Scientist: The target is an EsaB/YukD family protein from Gemmiger: MILVEVSVPALGHSYDFELEETARVELLIREMVETICQKERLQAFEEGQPFSLYSPEGRARLDPQGTLARNGVRAGQQLLLL

The starting design is an antibody Fv: VH: EVKLVESGGGLVQPGGSRKLSCAASGFTFDEYFMAWVRQAPGKGPEWVAFIMVGGDDTYYADTVTGRFTISRENAKNTLYLEMSSLRSEDTAMYYCARYEFDVDYALAIDYWGQGTSVTVSS VL: DVVMTQTPLSLPVSLGDQASISCRSSQSHYLYAGYNRPHWYLQKPGQSPKLLIYKTSNRASGVPDRFSGSGSGTDFTLKISRVEAEDLGVYFCSQGYRWKSTFGGGTKLEIK

How does it sit?

Colleague: Numbering runs sequentially along each chain; antibody residues carry VH or VL, and unprefixed ones belong to the target. VH F33 and VH M52 cover a strand surface formed by Y54, L80 and L82, with VH D30 and VH D57 forming salt bridges to R59 and R61. VL Y35 rests against L11, E40 and L42, while VL R98 hydrogen-bonds to the backbone of the E46–P50 loop. All structures and outcomes here come from computation, not experiment.

Scientist: What does VH M52F/V103L do?

Colleague: It gives a poorer predicted binder. VH F52 keeps Y54 but loses L82, and VH L103 moves from S7 and P9 to G12, H13 and S14. A backbone hydrogen bond from VH G54 to Y54 also goes. Either mutation could be responsible.

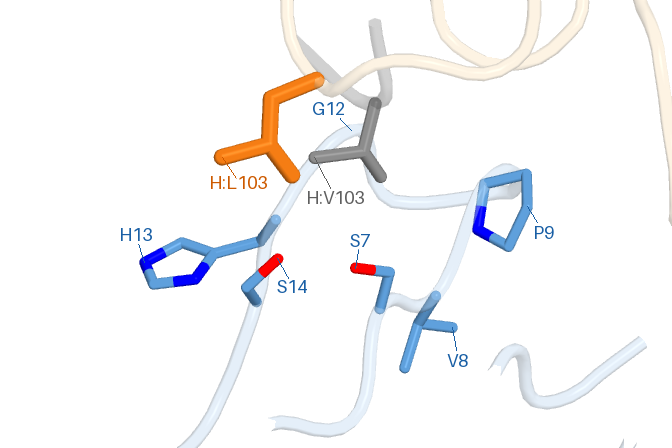
VH V103L beside S7, P9 and G12–S14, with the old side chain gray, the new one orange and target residues blue. In every panel, a dashed line is a polar contact in that particular model; some don't hold up in repeat predictions, and the text doesn't count them.

Scientist: And VH F33S with VL Y35N?

Colleague: That candidate is also a poorer predicted binder. Serine no longer reaches L80, and asparagine only grazes L11, leaving E40 and L42. Replacing aromatic rings with small polar groups probably uncovers hydrophobic surface on both patches.

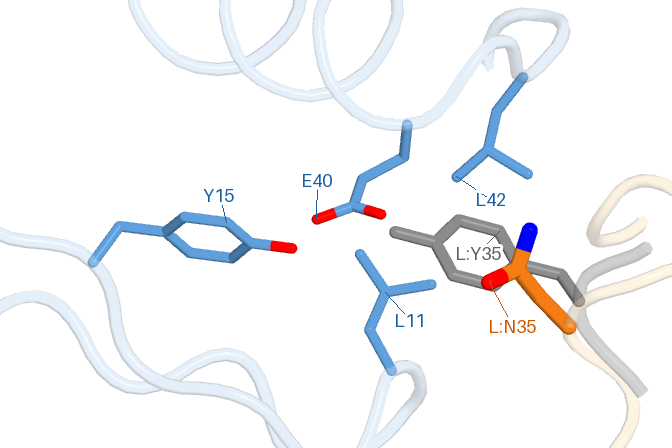
VL Y35N with L11, E40 and L42.

Scientist: What about VH M52F/V53P?

Colleague: This is a better predicted binder and becomes the baseline. Here VH F52 covers both Y54 and L82. VH P53 keeps Y54 and releases R59, which gains a salt bridge with VH E31, and VH F33 now meets Y54. Since VH M52F also appeared in a losing pair, its value may depend on its partner; proline perhaps shapes the loop to suit the ring.

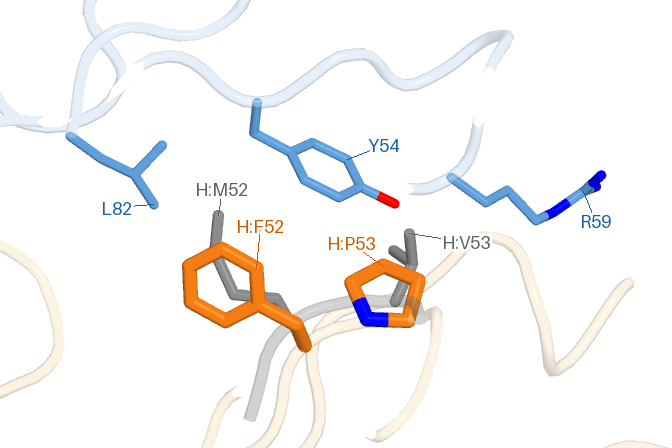
VH M52F/V53P with Y54, R59 and L82.

Scientist: How does VH V103L/A108V fare on that baseline?

Colleague: It makes a better predicted binder, so both mutations stay. Their own contacts don't explain it: VH L103 gives up the valine's contacts with S7, G12 and H13, and VH 108 has no lasting contact either way. The benefit may be indirect, as VH F101 gains L80, VH Y105 gains G12 and VH F52 gains R61.

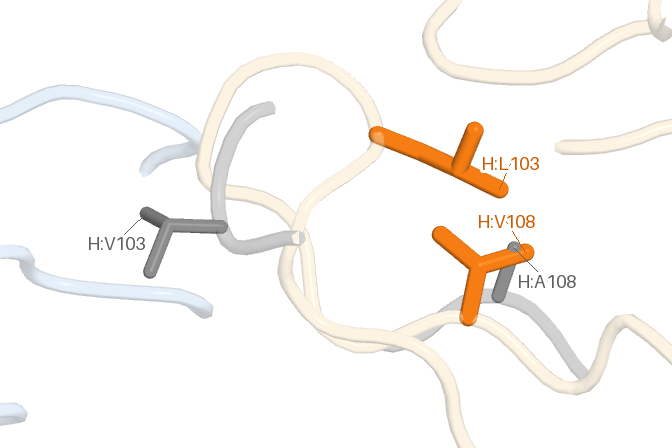
VH V103L/A108V, with the old binder laid onto the new pose and no target residue close enough to draw.

Scientist: Take VH Y105T with VL Y32F/G96K/R98K.

Colleague: The result is a much poorer predicted binder, with a shifted pose. VH T105 leaves G12–S14, and VL K96 finds no stable partner. VL K98 keeps the backbone bond to P50 but loses E46 and Q49, plausibly because lysine cannot span several carbonyls as arginine can. VL F32 gains broad hydrophobic contact, including L11 and F51, without rescuing the set.

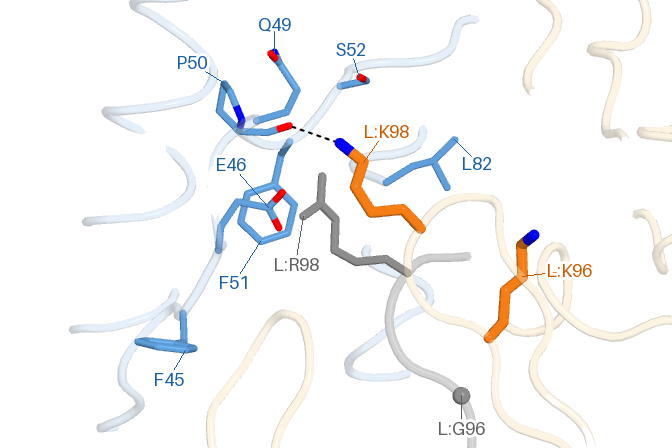
VL R98K/G96K with E46, Q49, P50, F51 and L82.

Scientist: And VH D57Q/F101Y/Y105Q with VL R37F?

Colleague: Together they yield a better predicted binder, our new baseline. VH Q105 hydrogen-bonds to the backbone and side chain of S14, where tyrosine only packed; an amide suits such a polar strand. VL F37 lies against A10, L11 and G12, where arginine had no lasting contact. VH Y101 retains P56 and L80, while VH Q57 gives up the R61 salt bridge. No single mutation can take the credit.

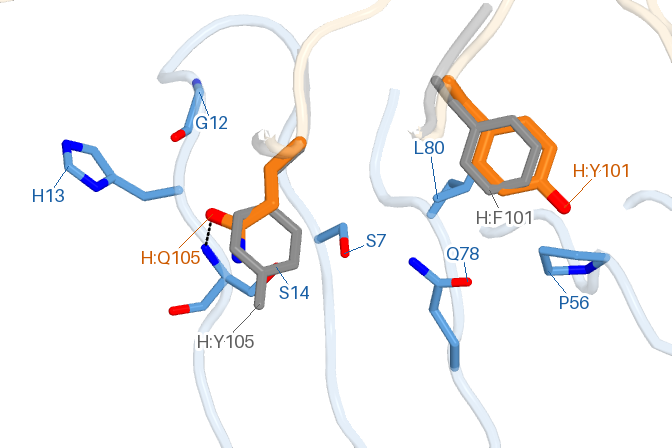
VH Y105Q/F101Y with H13, S14, P56 and L80.

Scientist: What happens with VH Q105G and VL F37Y?

Colleague: We get a much poorer predicted binder. Glycine merely brushes the target and loses the S14 hydrogen bonds, and it may loosen the loop. VL Y37 gains a bond to the P9 backbone but drops A10. The missing glutamine is a likely cause, though not an isolated one.

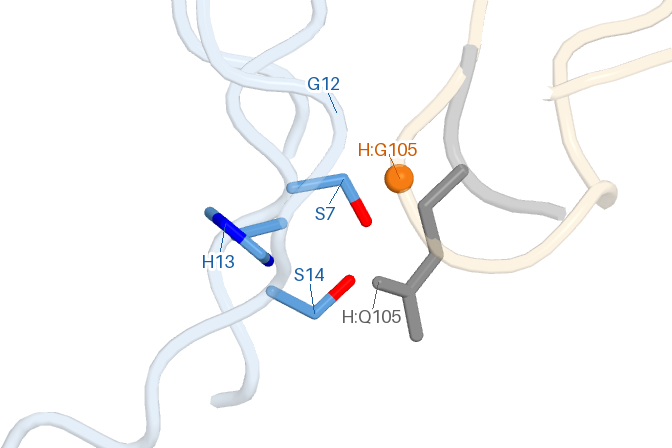
VH Q105G with S7, G12, H13 and S14.

Scientist: How about VH E31D/Q57E?

Colleague: It is a poorer predicted binder, although VH E57 forms a salt bridge with R61 and a hydrogen bond to S52. The shorter VH D31 still pairs with R59 but stops packing against it, and VH D30 loses its own bridge there. Gains at one arginine may be outweighed by losses at the other.

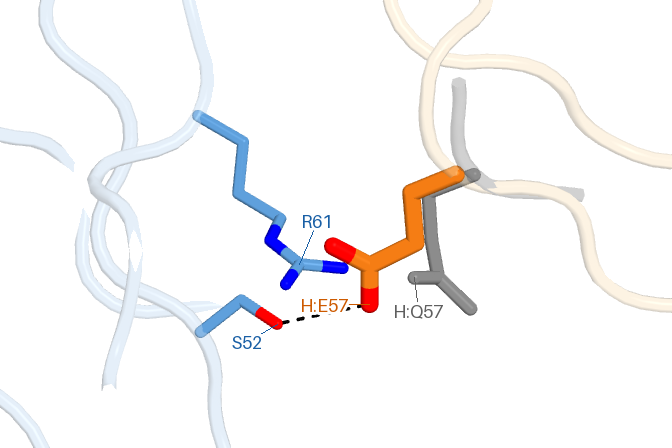
VH Q57E with S52 and R61.

Scientist: And VH F33Y/Y59H?

Colleague: A much poorer predicted binder comes out. VH Y33 keeps L80 and L82 but loses Y54, so the added hydroxyl may fit badly here. VH 59 makes only glancing contact before and after, which explains little.

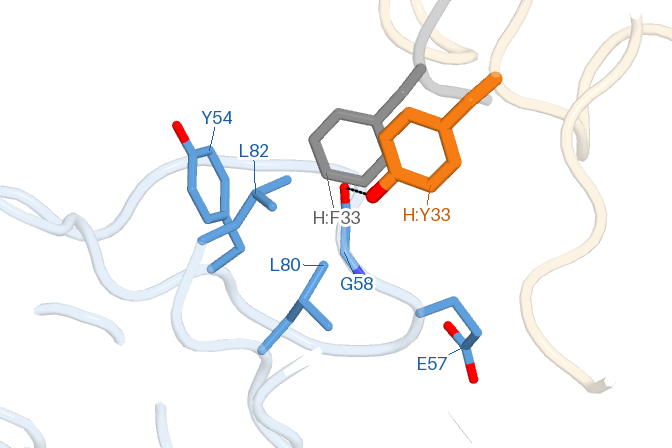
VH F33Y with Y54, L80 and L82.

Scientist: What does VL Y35S/F37W give?

Colleague: A poorer predicted binder. The baseline's VL Y35 packs against L11, H13, E40 and L42 and hydrogen-bonds to E40; serine, presumably too short, keeps none of this. The bulkier VL W37 holds A10 and L11 but loses G12.

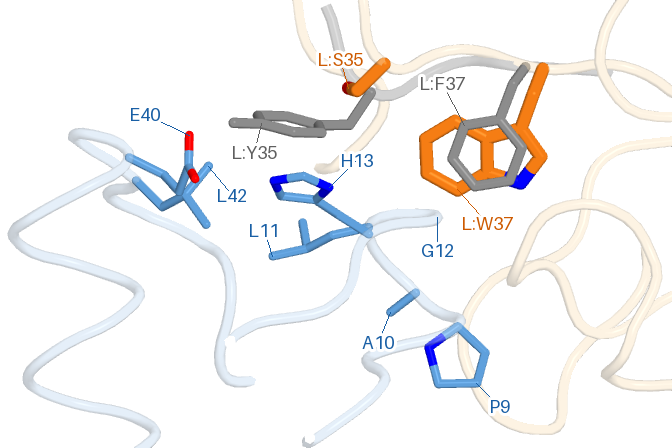
VL Y35S/F37W with A10, L11, G12, E40 and L42.

Scientist: What about VH F52L/Y59W?

Colleague: That pair makes a much poorer predicted binder. VH L52 retains only Y54, abandoning S52, R61 and L82, which suggests that hydrophobicity needs the ring's breadth too. VH W59 only skims Q49 despite its size.

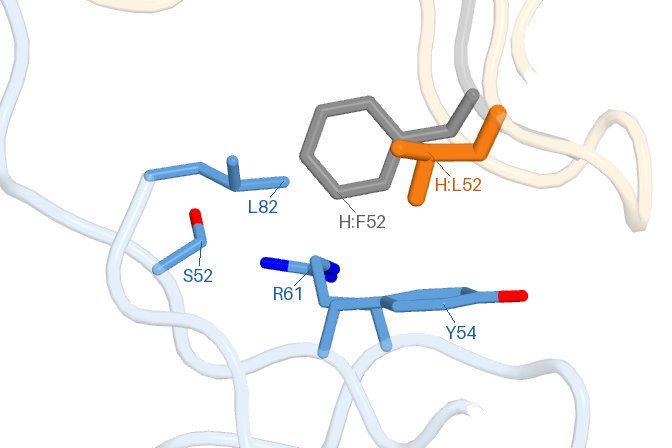
VH F52L with S52, Y54, R61 and L82.

Scientist: And VH D30E with VL F37W?

Colleague: This candidate is a poorer predicted binder. VH E30 preserves the R59 salt bridge, while VL W37 loses A10, and VL Y32 and VL Y97 stop packing against L42 and F45 respectively. Tryptophan may be too large here, though it is never tested alone.

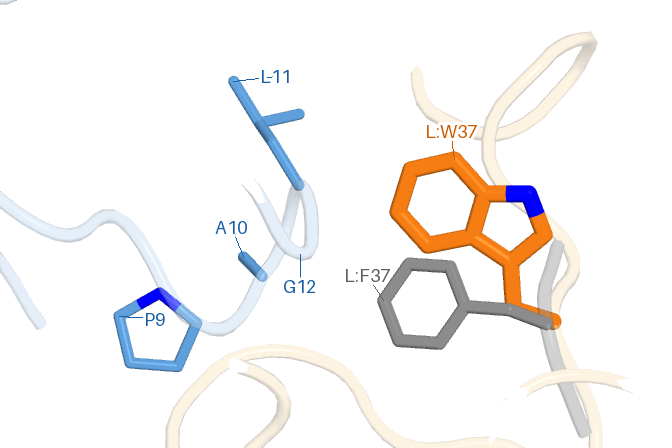
VL F37W with P9, A10, L11 and G12.

Scientist: How does VH F33Y fare with VL Y35P?

Colleague: The combination is a much poorer predicted binder. VH Y33 again loses Y54, and VH F52 slips off S52 and R61. VL P35 keeps just a faint touch of L11 and has no donor for E40, so both patches appear to suffer.

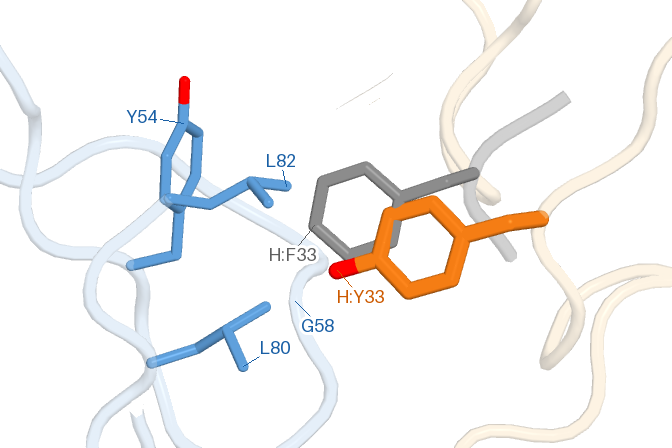
VH F33Y with Y54, G58, L80 and L82.

Scientist: Consider VH P53Y with VL Y35H.

Colleague: That too is a much poorer predicted binder. VH Y53 trades Y54 for P56 and R59, and neighbouring VH F33 loses Y54 as well. VL H35 keeps L11 alone; its smaller ring seemingly cannot bridge to E40 and L42.

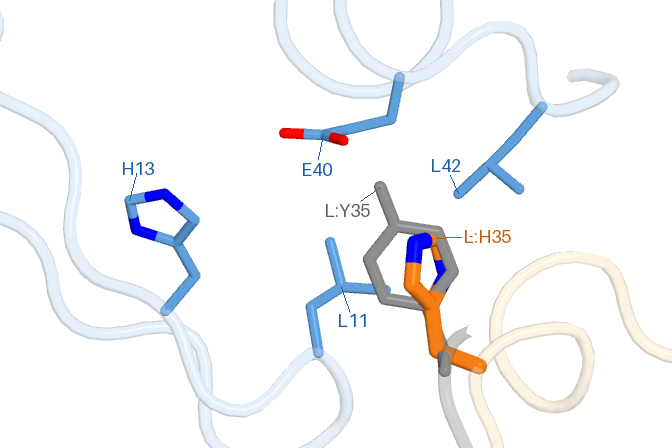
VL Y35H with L11, H13, E40 and L42.

Scientist: What about VH F52L/Q57D with VL Y32G/Y97L?

Colleague: They produce a much poorer predicted binder. VH L52 again holds only Y54, VL G32 loses L42, and VL L97 loses A10 and F45, including the backbone hydrogen bond. VH D57 restores its R61 salt bridge, apparently too little to offset the lost rings.

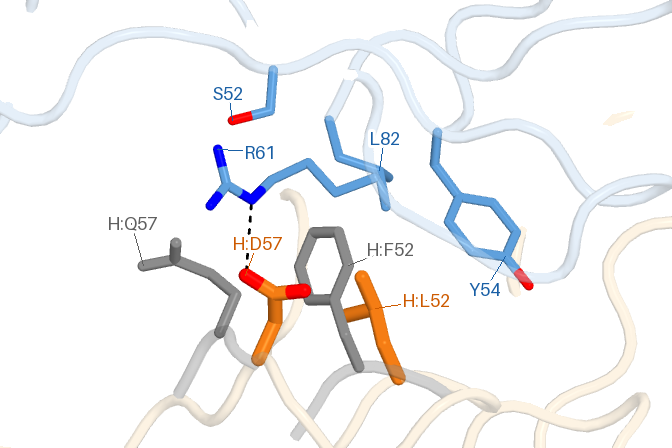
VH F52L/Q57D with S52, Y54, R61 and L82.

Scientist: And VH F52H with VL Y35K?

Colleague: It is a much poorer predicted binder, and the pose moves. The smaller, more polar VH H52 keeps only Y54. VL K35 forms a salt bridge with E40 but leaves L11, H13 and L42, suggesting that charge cannot replace the packing.

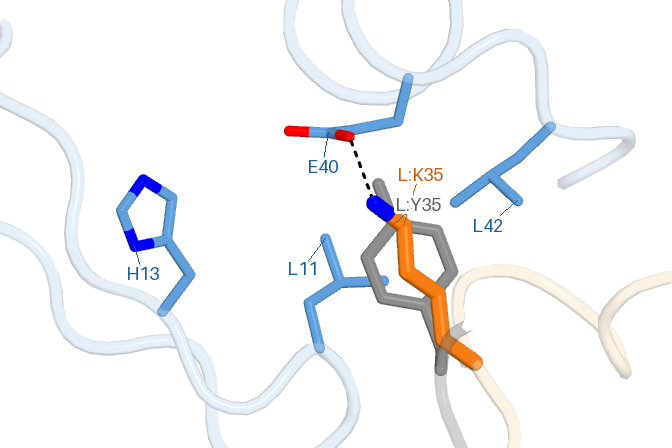
VL Y35K with L11, H13, E40 and L42.

Scientist: Which design comes out best?

Colleague: The baseline carrying VH M52F/V53P/D57Q/F101Y/V103L/Y105Q/A108V and VL R37F. It is a much better predicted binder than the start, with a confidently modelled interface.

Its sequence is: VH: EVKLVESGGGLVQPGGSRKLSCAASGFTFDEYFMAWVRQAPGKGPEWVAFIFPGGDQTYYADTVTGRFTISRENAKNTLYLEMSSLRSEDTAMYYCARYEYDLDQALVIDYWGQGTSVTVSS VL: DVVMTQTPLSLPVSLGDQASISCRSSQSHYLYAGYNFPHWYLQKPGQSPKLLIYKTSNRASGVPDRFSGSGSGTDFTLKISRVEAEDLGVYFCSQGYRWKSTFGGGTKLEIK

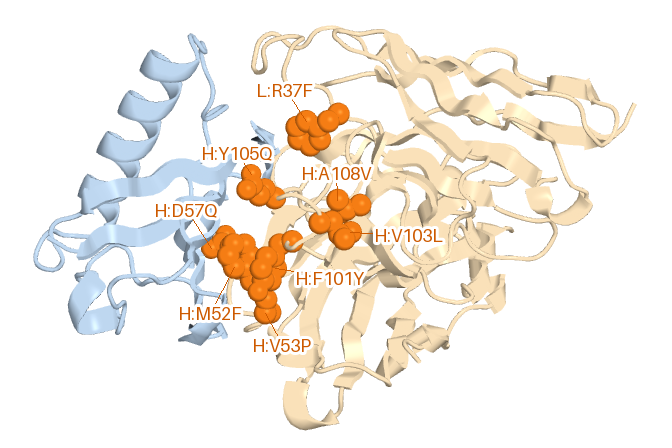
The final complex, with the target pale blue, the binder pale orange and side chains that differ from the start as orange spheres.

Scientist: So what does this target want?

Colleague: The predictions favor aromatic cover on two patches. For Y54, L80 and L82, that means phenylalanines at VH 33 and VH 52, supported by VH P53 and VH Y101. For A10–G12 and L42, it means VL F37, VL Y32 and VL Y35, the last also bonding to E40.

Around these, they favor matched polar groups: VH Q105 for S14, VL R98 and VL Y97 for the F45–P50 backbone, VH D30 and VH E31 for R59, VH D56 for R61, and VL K100 for E47.

They argue against shrinking the rings, adding a hydroxyl at VH 33, enlarging VL F37, or trading packing for a salt bridge. Because the mutations all come in groups, these preferences are inferences, firmest where losses recur, as at VH 52 and VL 35.